User: The target is a PilZ domain-containing protein from Lysinibacillus: MVFKRQEGFRFKFEEPVKMTFAIYEDGRVNNSQTAMADLLDVSPRGLKMYTEVDLGVNPPPLDLRFILDTREIRAYGEIIWSRPFASGKYYGVYFNNQGTLEDFIVEELKSRRKKEAAEAKMKKIDS
The starting minibinder is: NPFHRFRVAVQKRKSAKFYQKFERRQAENPAVTEATVDRAFDEFEARLNARLDALEARYDALMARLGGGQ

Predicted structure:
């Protein structure tokens, strides 16, 4: 089976990746409302995150920042669903800026997976 | 981008409906677990995105025939 770059690709993390986000208001990022979230999965089109911050019913768009391998990815996205869990919420975010962002995400995920595969081989050799 | 706004609106509406339905099912049947809901949503979302991708391709083709629309 050949994996195609954009067909249903979603990378689920074994351990959540720390990320940050801020709210866009009037076309500007409100840095005073920067918050932390756990990045649970990501695809070229969006991500799932968990945070204790309640963003309300009609949240404005978000500025999202996360690192998948080595470089910080900045994404602009909208919350498309939320679901309560424990003391916070899961949020599904769909990216508004696509094109080069999609390629950047895929590139970083490929590099991450290659690094994880190399580390797994080194552990097997040492054992 | 008019298709992007449409896509987001559909995703919001369909996702909200999905979770409202599962909230009722979970209240009626405690055997419905978080993992079950998560897996079902992933499958639903994949199907929805495939349909939206196909529709977007048709929209793009129409707009190209009409001179690329602004």
């Amino acid at each position: 089976m050949v994996f195609k770059r954009q067909e249903g690709f979603r990378f689920k993390f074994e351990e959540p990746v720390k990320m940050t986000f801020a709210i866009y208001e009037d076309g500007r990022v409100n840095n005073s409302q920067t918050a932390m979230a756990d990045l649970l999965d990501v695809s070229p089109r969006g991500l799932k995150m968990y945070t204790e911050v309640d963003l309300g019913v009609n949240p404005p768009p978000l500025d999202l920042r996360f690192i998948l391998d080595t470089r910080e990815i900045r994404a602009y996205g909208e919350i498309i669903w939320s679901r309560p869990f424990a003391s916070g919420k899961y949020y599904g975010v769909y990216f508004n800026n696509q094109g080069t962002l999609e390629d950047f995400i895929v590139e970083e995920l490929k590099s991450r997976r290659k690094k994880e595969a190399a580390e797994a081989k080194m552990k097997k050799i040492d054992s | 981008n008019p298709f992007h706004r449409f896509r987001v609106a559909v995703q919001k509406r369909k996702s909200a409906k999905f979770y409202q339905k599962f909230e009722r099912r979970q209240a009626e049947n405690p055997a419905v677990t978080e993992a079950t809901v998560d897996r079902a949503f992933d499958e639903f979302e994949a199907r929805l995105n495939a349909r939206l991708d196909a529709l977007e391709a048709r929209y793009d083709a129409l707009m190209a025939r009409l001179g690329g629309g602004q």
Where do they meet?

Reply: Binder helix 1 lies across the target's strands at Ile80, Trp81 and Tyr94, while helix 2 presents acidic side chains to target Arg10, Lys12, Arg45, Lys48 and Arg83. Every structure and binding outcome here is predicted from a modelled interface, not measured.

User: What does K12L do in helix 1?

Reply: Binder Lys12 forms a salt bridge with target Glu78 and rests against target Ile80. With leucine, predicted affinity falls. No reliable pose emerges, but leucine cannot pair with an acid, a likely cost.

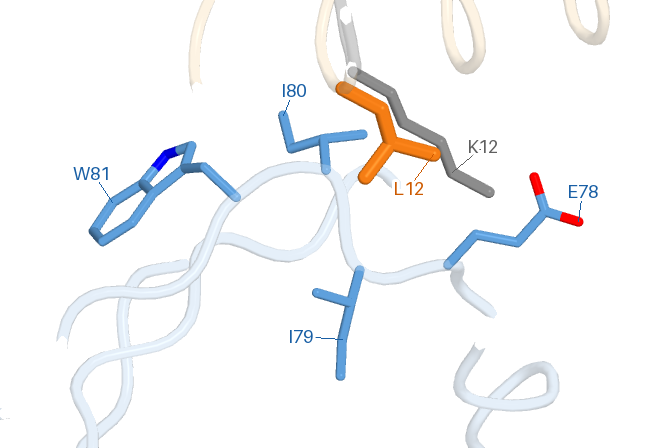
K12L near target Glu78, Ile79, Ile80 and Trp81, with the old side chain gray, the new orange and target residues blue. Only one of the repeated predictions is pictured each time, with dashes for its possible hydrogen bonds; the text counts only contacts that most of the models share.

User: And D53W, in helix 2?

Reply: Binder Asp53 pairs with Arg45 in a target loop. Computed binding goes down. Tryptophan contacts target Glu7 instead, and binder Lys12 loses its bridge to target Glu78, so packing seems a poor trade for charge pairing.

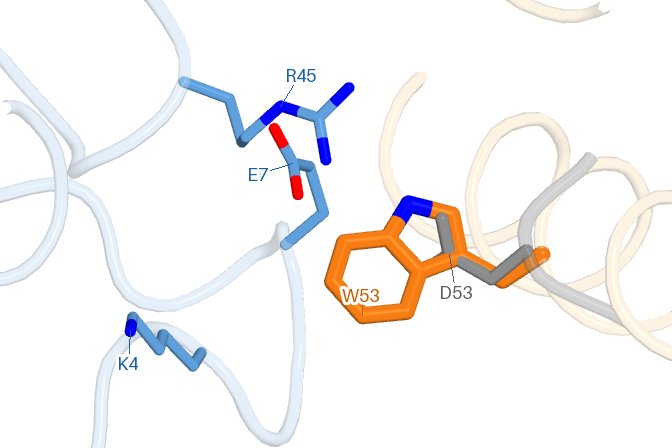
D53W near target Lys4, Glu7 and Arg45.

User: What about D53Q?

Reply: A neutral amide replaces the acid facing target Arg45, and predicted affinity falls sharply. The binder's placement is uncertain; the missing charge may contribute.

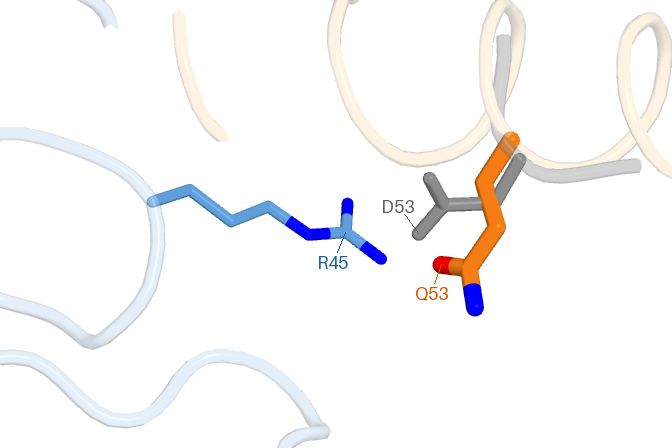
D53Q overlaid on the baseline pose, beside target Arg45.

User: Suppose H4S, E34M and D42H come together?

Reply: Binder His4 touches target Tyr94 and hydrogen-bonds to target Asn96. Binder Glu34 meets target Arg83 and Phe85, and binder Asp42 pairs with target Arg10 and Lys12. The modelled interface deteriorates greatly, leaving no dependable pose. Removing salt bridges probably hurts, though no single replacement can be blamed.

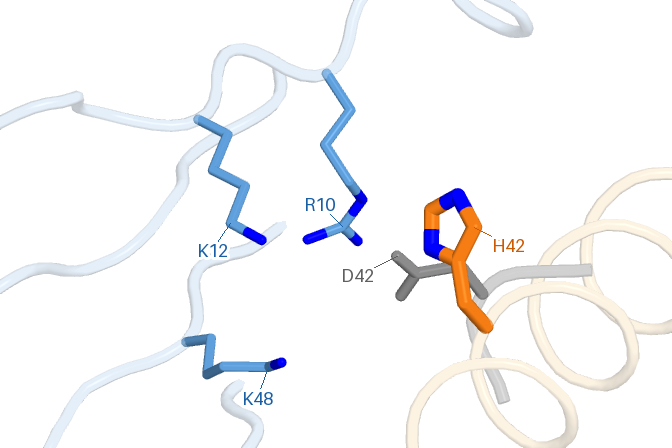
D42H near target Arg10, Lys12 and Lys48.

User: How about H4L, R7I and V8N?

Reply: The original helix 1 residues all contact target Tyr94, with hydrogen bonds from binder Arg7 to that tyrosine and binder His4 to target Asn96. The combination is predicted to destabilize the complex severely. Its geometry is unresolved, but disrupting this shared patch is a plausible cause.

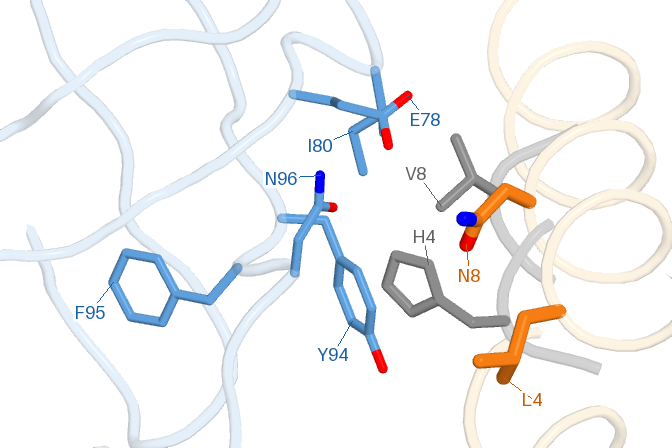
H4L and V8N overlaid on the baseline pose, near target Glu78, Ile80, Tyr94, Phe95 and Asn96.

User: What happens with D53H?

Reply: The aspartate paired with target Arg45 becomes a mostly neutral ring. Computed binding goes down steeply, without a trustworthy pose. Lost charge fits tryptophan, glutamine and histidine alike, though it does not explain why tryptophan costs less.

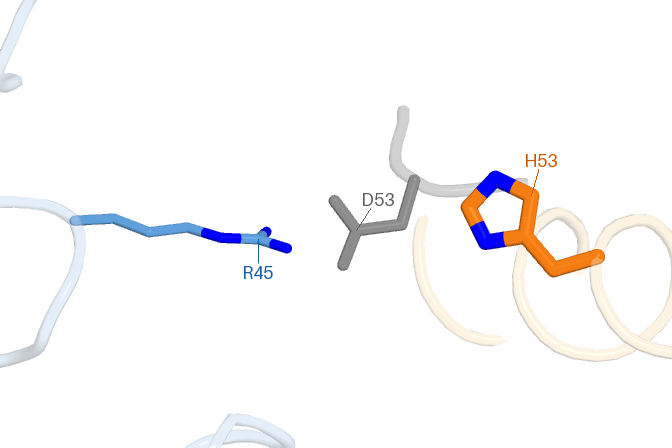
D53H overlaid on the baseline pose, beside target Arg45.

User: And F41Y, in helix 2?

Reply: Binder Phe41 lies against target Trp81. Predicted affinity rises sharply, making this design the baseline. Tyrosine keeps the ring contact and adds a hydrogen bond to that tryptophan. This apparently outweighs losing the links from binder Arg7 to target Tyr94 and binder Asp42 to target Arg10.

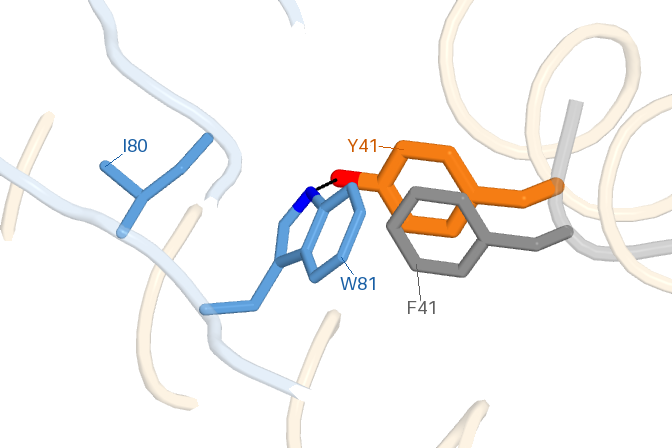
F41Y near target Ile80 and Trp81.

User: What does E34I do?

Reply: Binder Glu34, early in helix 2, bridges to target Arg83 and touches target Phe85. Predicted affinity decreases. Isoleucine retains the phenylalanine contact but not the salt bridge, suggesting that nonpolar contact alone is insufficient.

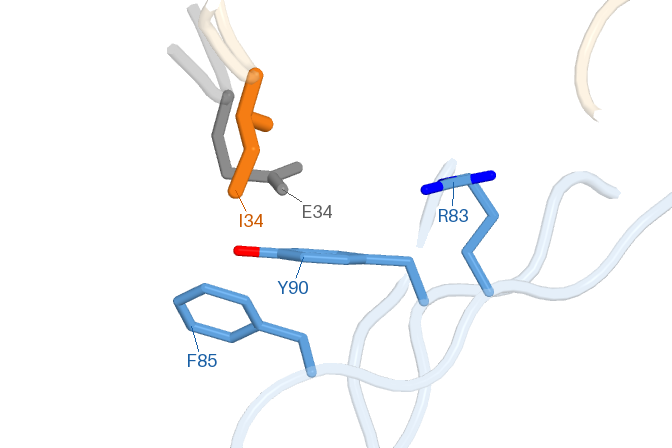
E34I near target Arg83, Phe85 and Tyr90.

User: And E34Y?

Reply: The same glutamate beside target Arg83 and Phe85 becomes aromatic, and the modelled interface deteriorates. Tyrosine leans on target Arg83 and Tyr90, but touching the arginine seems less useful than pairing with its charge.

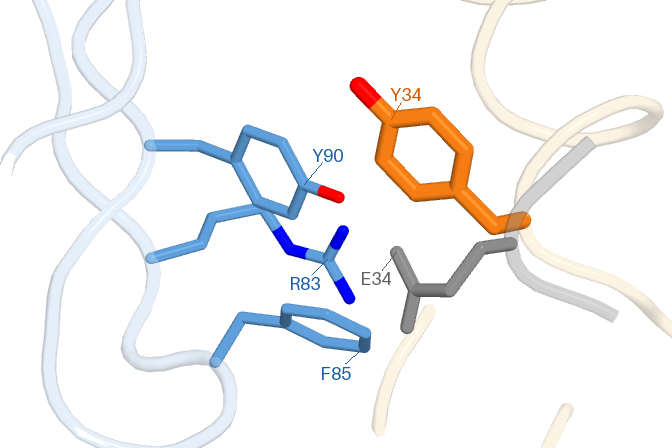
E34Y near target Arg83, Phe85 and Tyr90.

User: How does D38W fare, one turn along?

Reply: Binder Asp38 pairs with target Lys12 and Lys48, although target Asp41 is also close. The replacement is predicted to destabilize the complex. Tryptophan reaches target Lys48, Trp81 and Tyr90, probably without repaying the lost salt bridges.

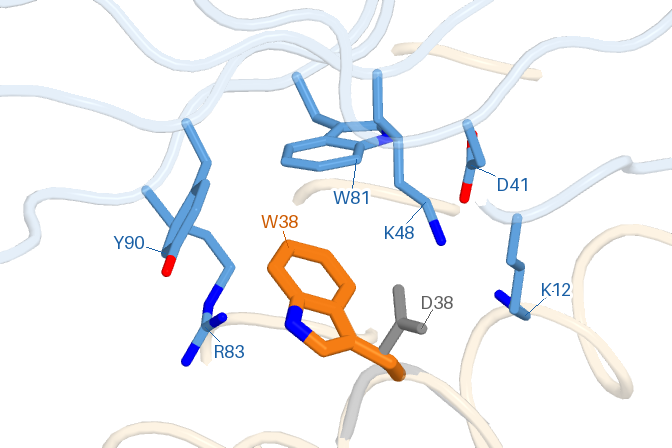
D38W among target Lys12, Asp41, Lys48, Trp81, Arg83 and Tyr90.

User: What about Q11K, A16R and V37I together?

Reply: Binder Gln11 sits against target Ile80 and Tyr94, binder Ala16 has no lasting contact, and binder Val37 only grazes target Arg83. Predicted affinity falls steeply, and no clear pose results. Adding positive charge near a basic surface may hurt, but the individual effects cannot be separated.

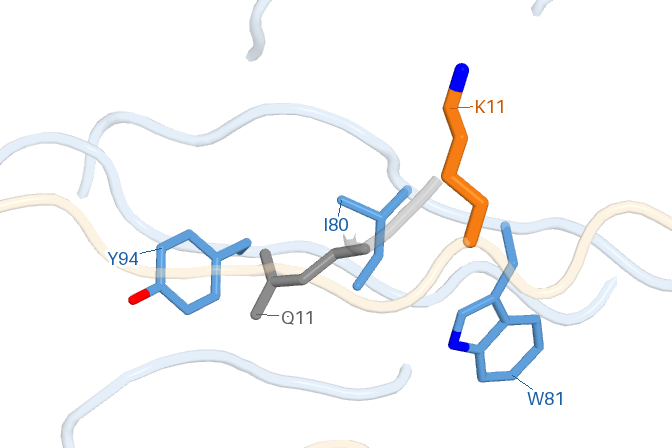
Q11K overlaid on the baseline pose, near target Ile80, Trp81 and Tyr94.

User: What does Y41T do?

Reply: Binder Tyr41 both packs against and hydrogen-bonds to target Trp81. Computed binding goes down. Threonine merely brushes target Lys48, apparently too short to reach the tryptophan, and binder Asp38 trades its lysine partners for target Arg83.

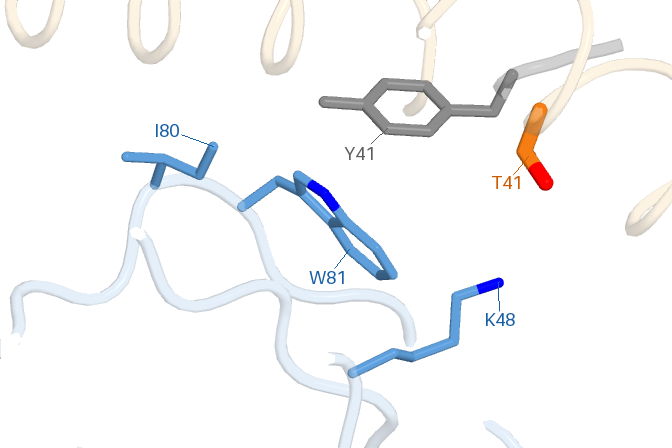
Y41T near target Lys48, Ile80 and Trp81.

User: And Y41R?

Reply: A long cation replaces the ring against target Trp81, and predicted affinity decreases. Arginine still touches that tryptophan and pairs with target Asp41. However, it loses the hydrogen bond and approaches target Arg10 and Lys48, which probably repel it.

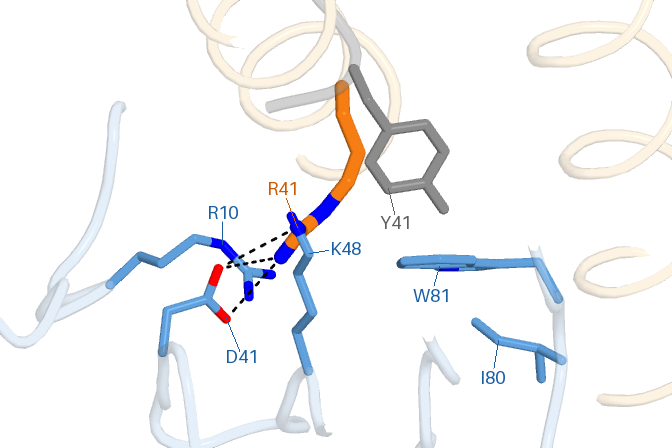
Y41R among target Arg10, Asp41, Lys48, Ile80 and Trp81.

User: How about Y19W, in helix 1?

Reply: Binder Tyr19 rests on target Trp81 and Arg83. The modelled interface improves, and this replacement joins F41Y in the baseline. The partners stay the same, so the reason is unclear; the larger ring may cover them more fully.

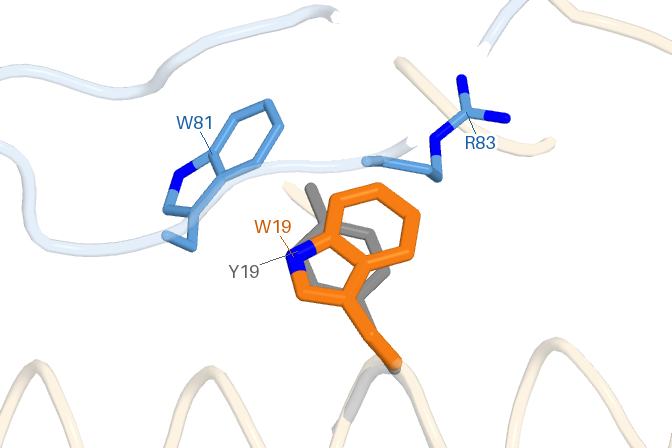
Y19W near target Trp81 and Arg83.

User: What happens with S15Y?

Reply: Binder Ser15 touches target Trp81. Computed binding is essentially unchanged, so the baseline stays. Tyrosine also reaches target Ile80, but binder Asp38 loses its bridges to target Lys12 and Lys48, perhaps cancelling the gain.

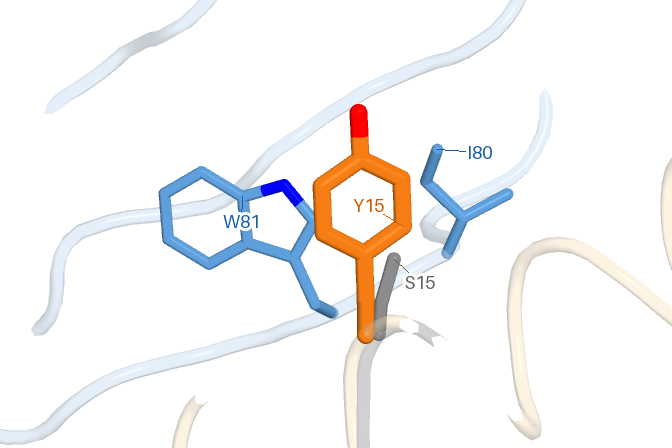
S15Y near target Ile80 and Trp81.

User: And S15Y with Q26K and E45S?

Reply: Binder Ser15 meets target Trp81, binder Gln26 has no consistent partner, and binder Glu45 pairs with target Arg10. Together the replacements are predicted to stabilize the complex, and all enter the baseline. Binder Tyr15 covers target Ile80 and Trp81, binder Ser45 hydrogen-bonds to target Arg10, and binder Lys26 approaches the similarly charged target Arg83. Elsewhere, binder Glu56 pairs with target Arg45, and binder Arg7 regains its hydrogen bond to target Tyr94. Since S15Y alone is neutral, the gain seems to need at least one of its companions.

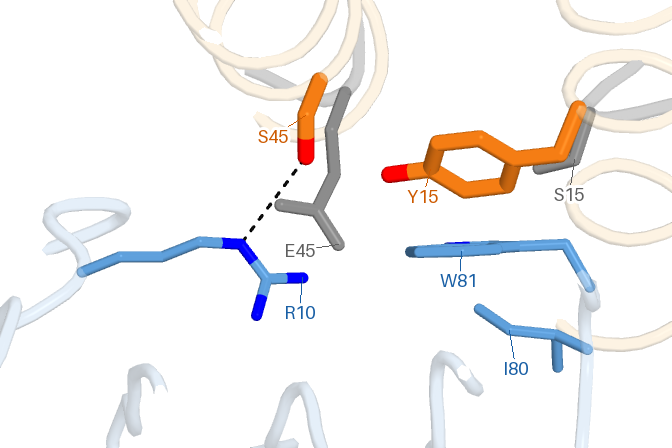
S15Y and E45S near target Arg10, Ile80 and Trp81.

User: What does E34D do?

Reply: It shortens the acid contacting target Arg83 and Phe85. Predicted affinity falls. Aspartate keeps the phenylalanine contact but loses the salt bridge, so reach appears to matter along with charge. Links to target Lys48 and Arg10 also disappear.

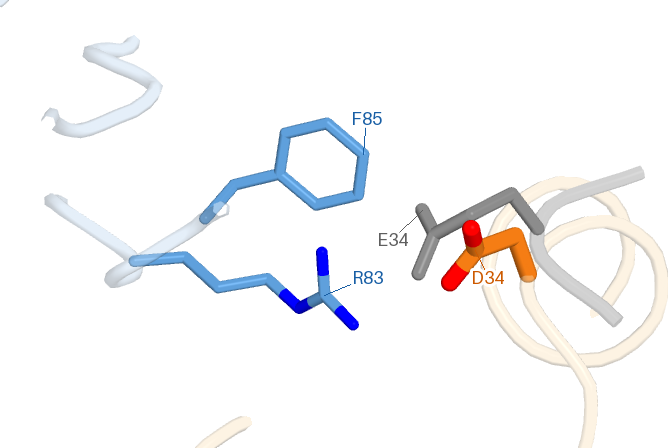
E34D near target Arg83 and Phe85.

User: And R7W?

Reply: Binder Arg7 lies against and hydrogen-bonds to target Tyr94, near the positive target Arg45. The modelled interface deteriorates. Tryptophan keeps only the packing, while binder Lys12 loses its salt bridge and binder Tyr41 its hydrogen bond. Those losses likely exceed any relief from repulsion.

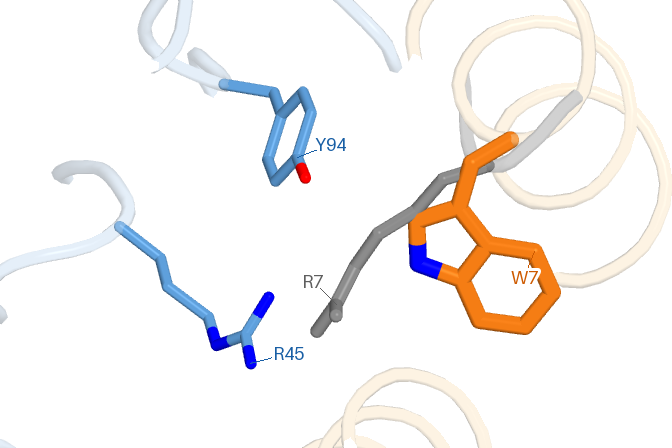
R7W near target Arg45 and Tyr94.

User: Which design is best overall?

Reply: The one carrying S15Y, Y19W, Q26K, F41Y and E45S, with a confidently modelled interface and predicted affinity far above the start: NPFHRFRVAVQKRKYAKFWQKFERRKAENPAVTEATVDRAYDEFSARLNARLDALEARYDALMARLGGGQ

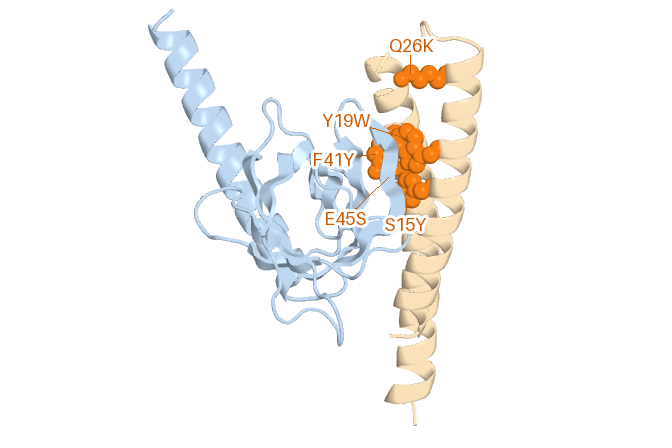
The final complex, with the target pale blue, the binder pale orange and side chains that differ from the start as orange spheres.

User: What does this target want from a binder?

Reply: The predictions favor aromatic rings around target Trp81, especially a hydrogen-bonding tyrosine at binder position 41, then tryptophan at 19, with tyrosine tolerated at 15. They favor retaining binder His4, Arg7, Val8 and Gln11 around target Tyr94, although only Arg7 is examined alone.

Around that core, they favor matched charges: binder Lys12 for target Glu78, a full-length glutamate at binder position 34 for target Arg83, and binder Asp38 and Asp42 for the target's lysines. Target Arg45 appears to prefer an acid, supplied by binder Asp53 initially and Glu56 in the final model. The predictions argue against exchanging these salt bridges for hydrophobic bulk, shortening binder Glu34, or putting a small or positive side chain at binder position 41.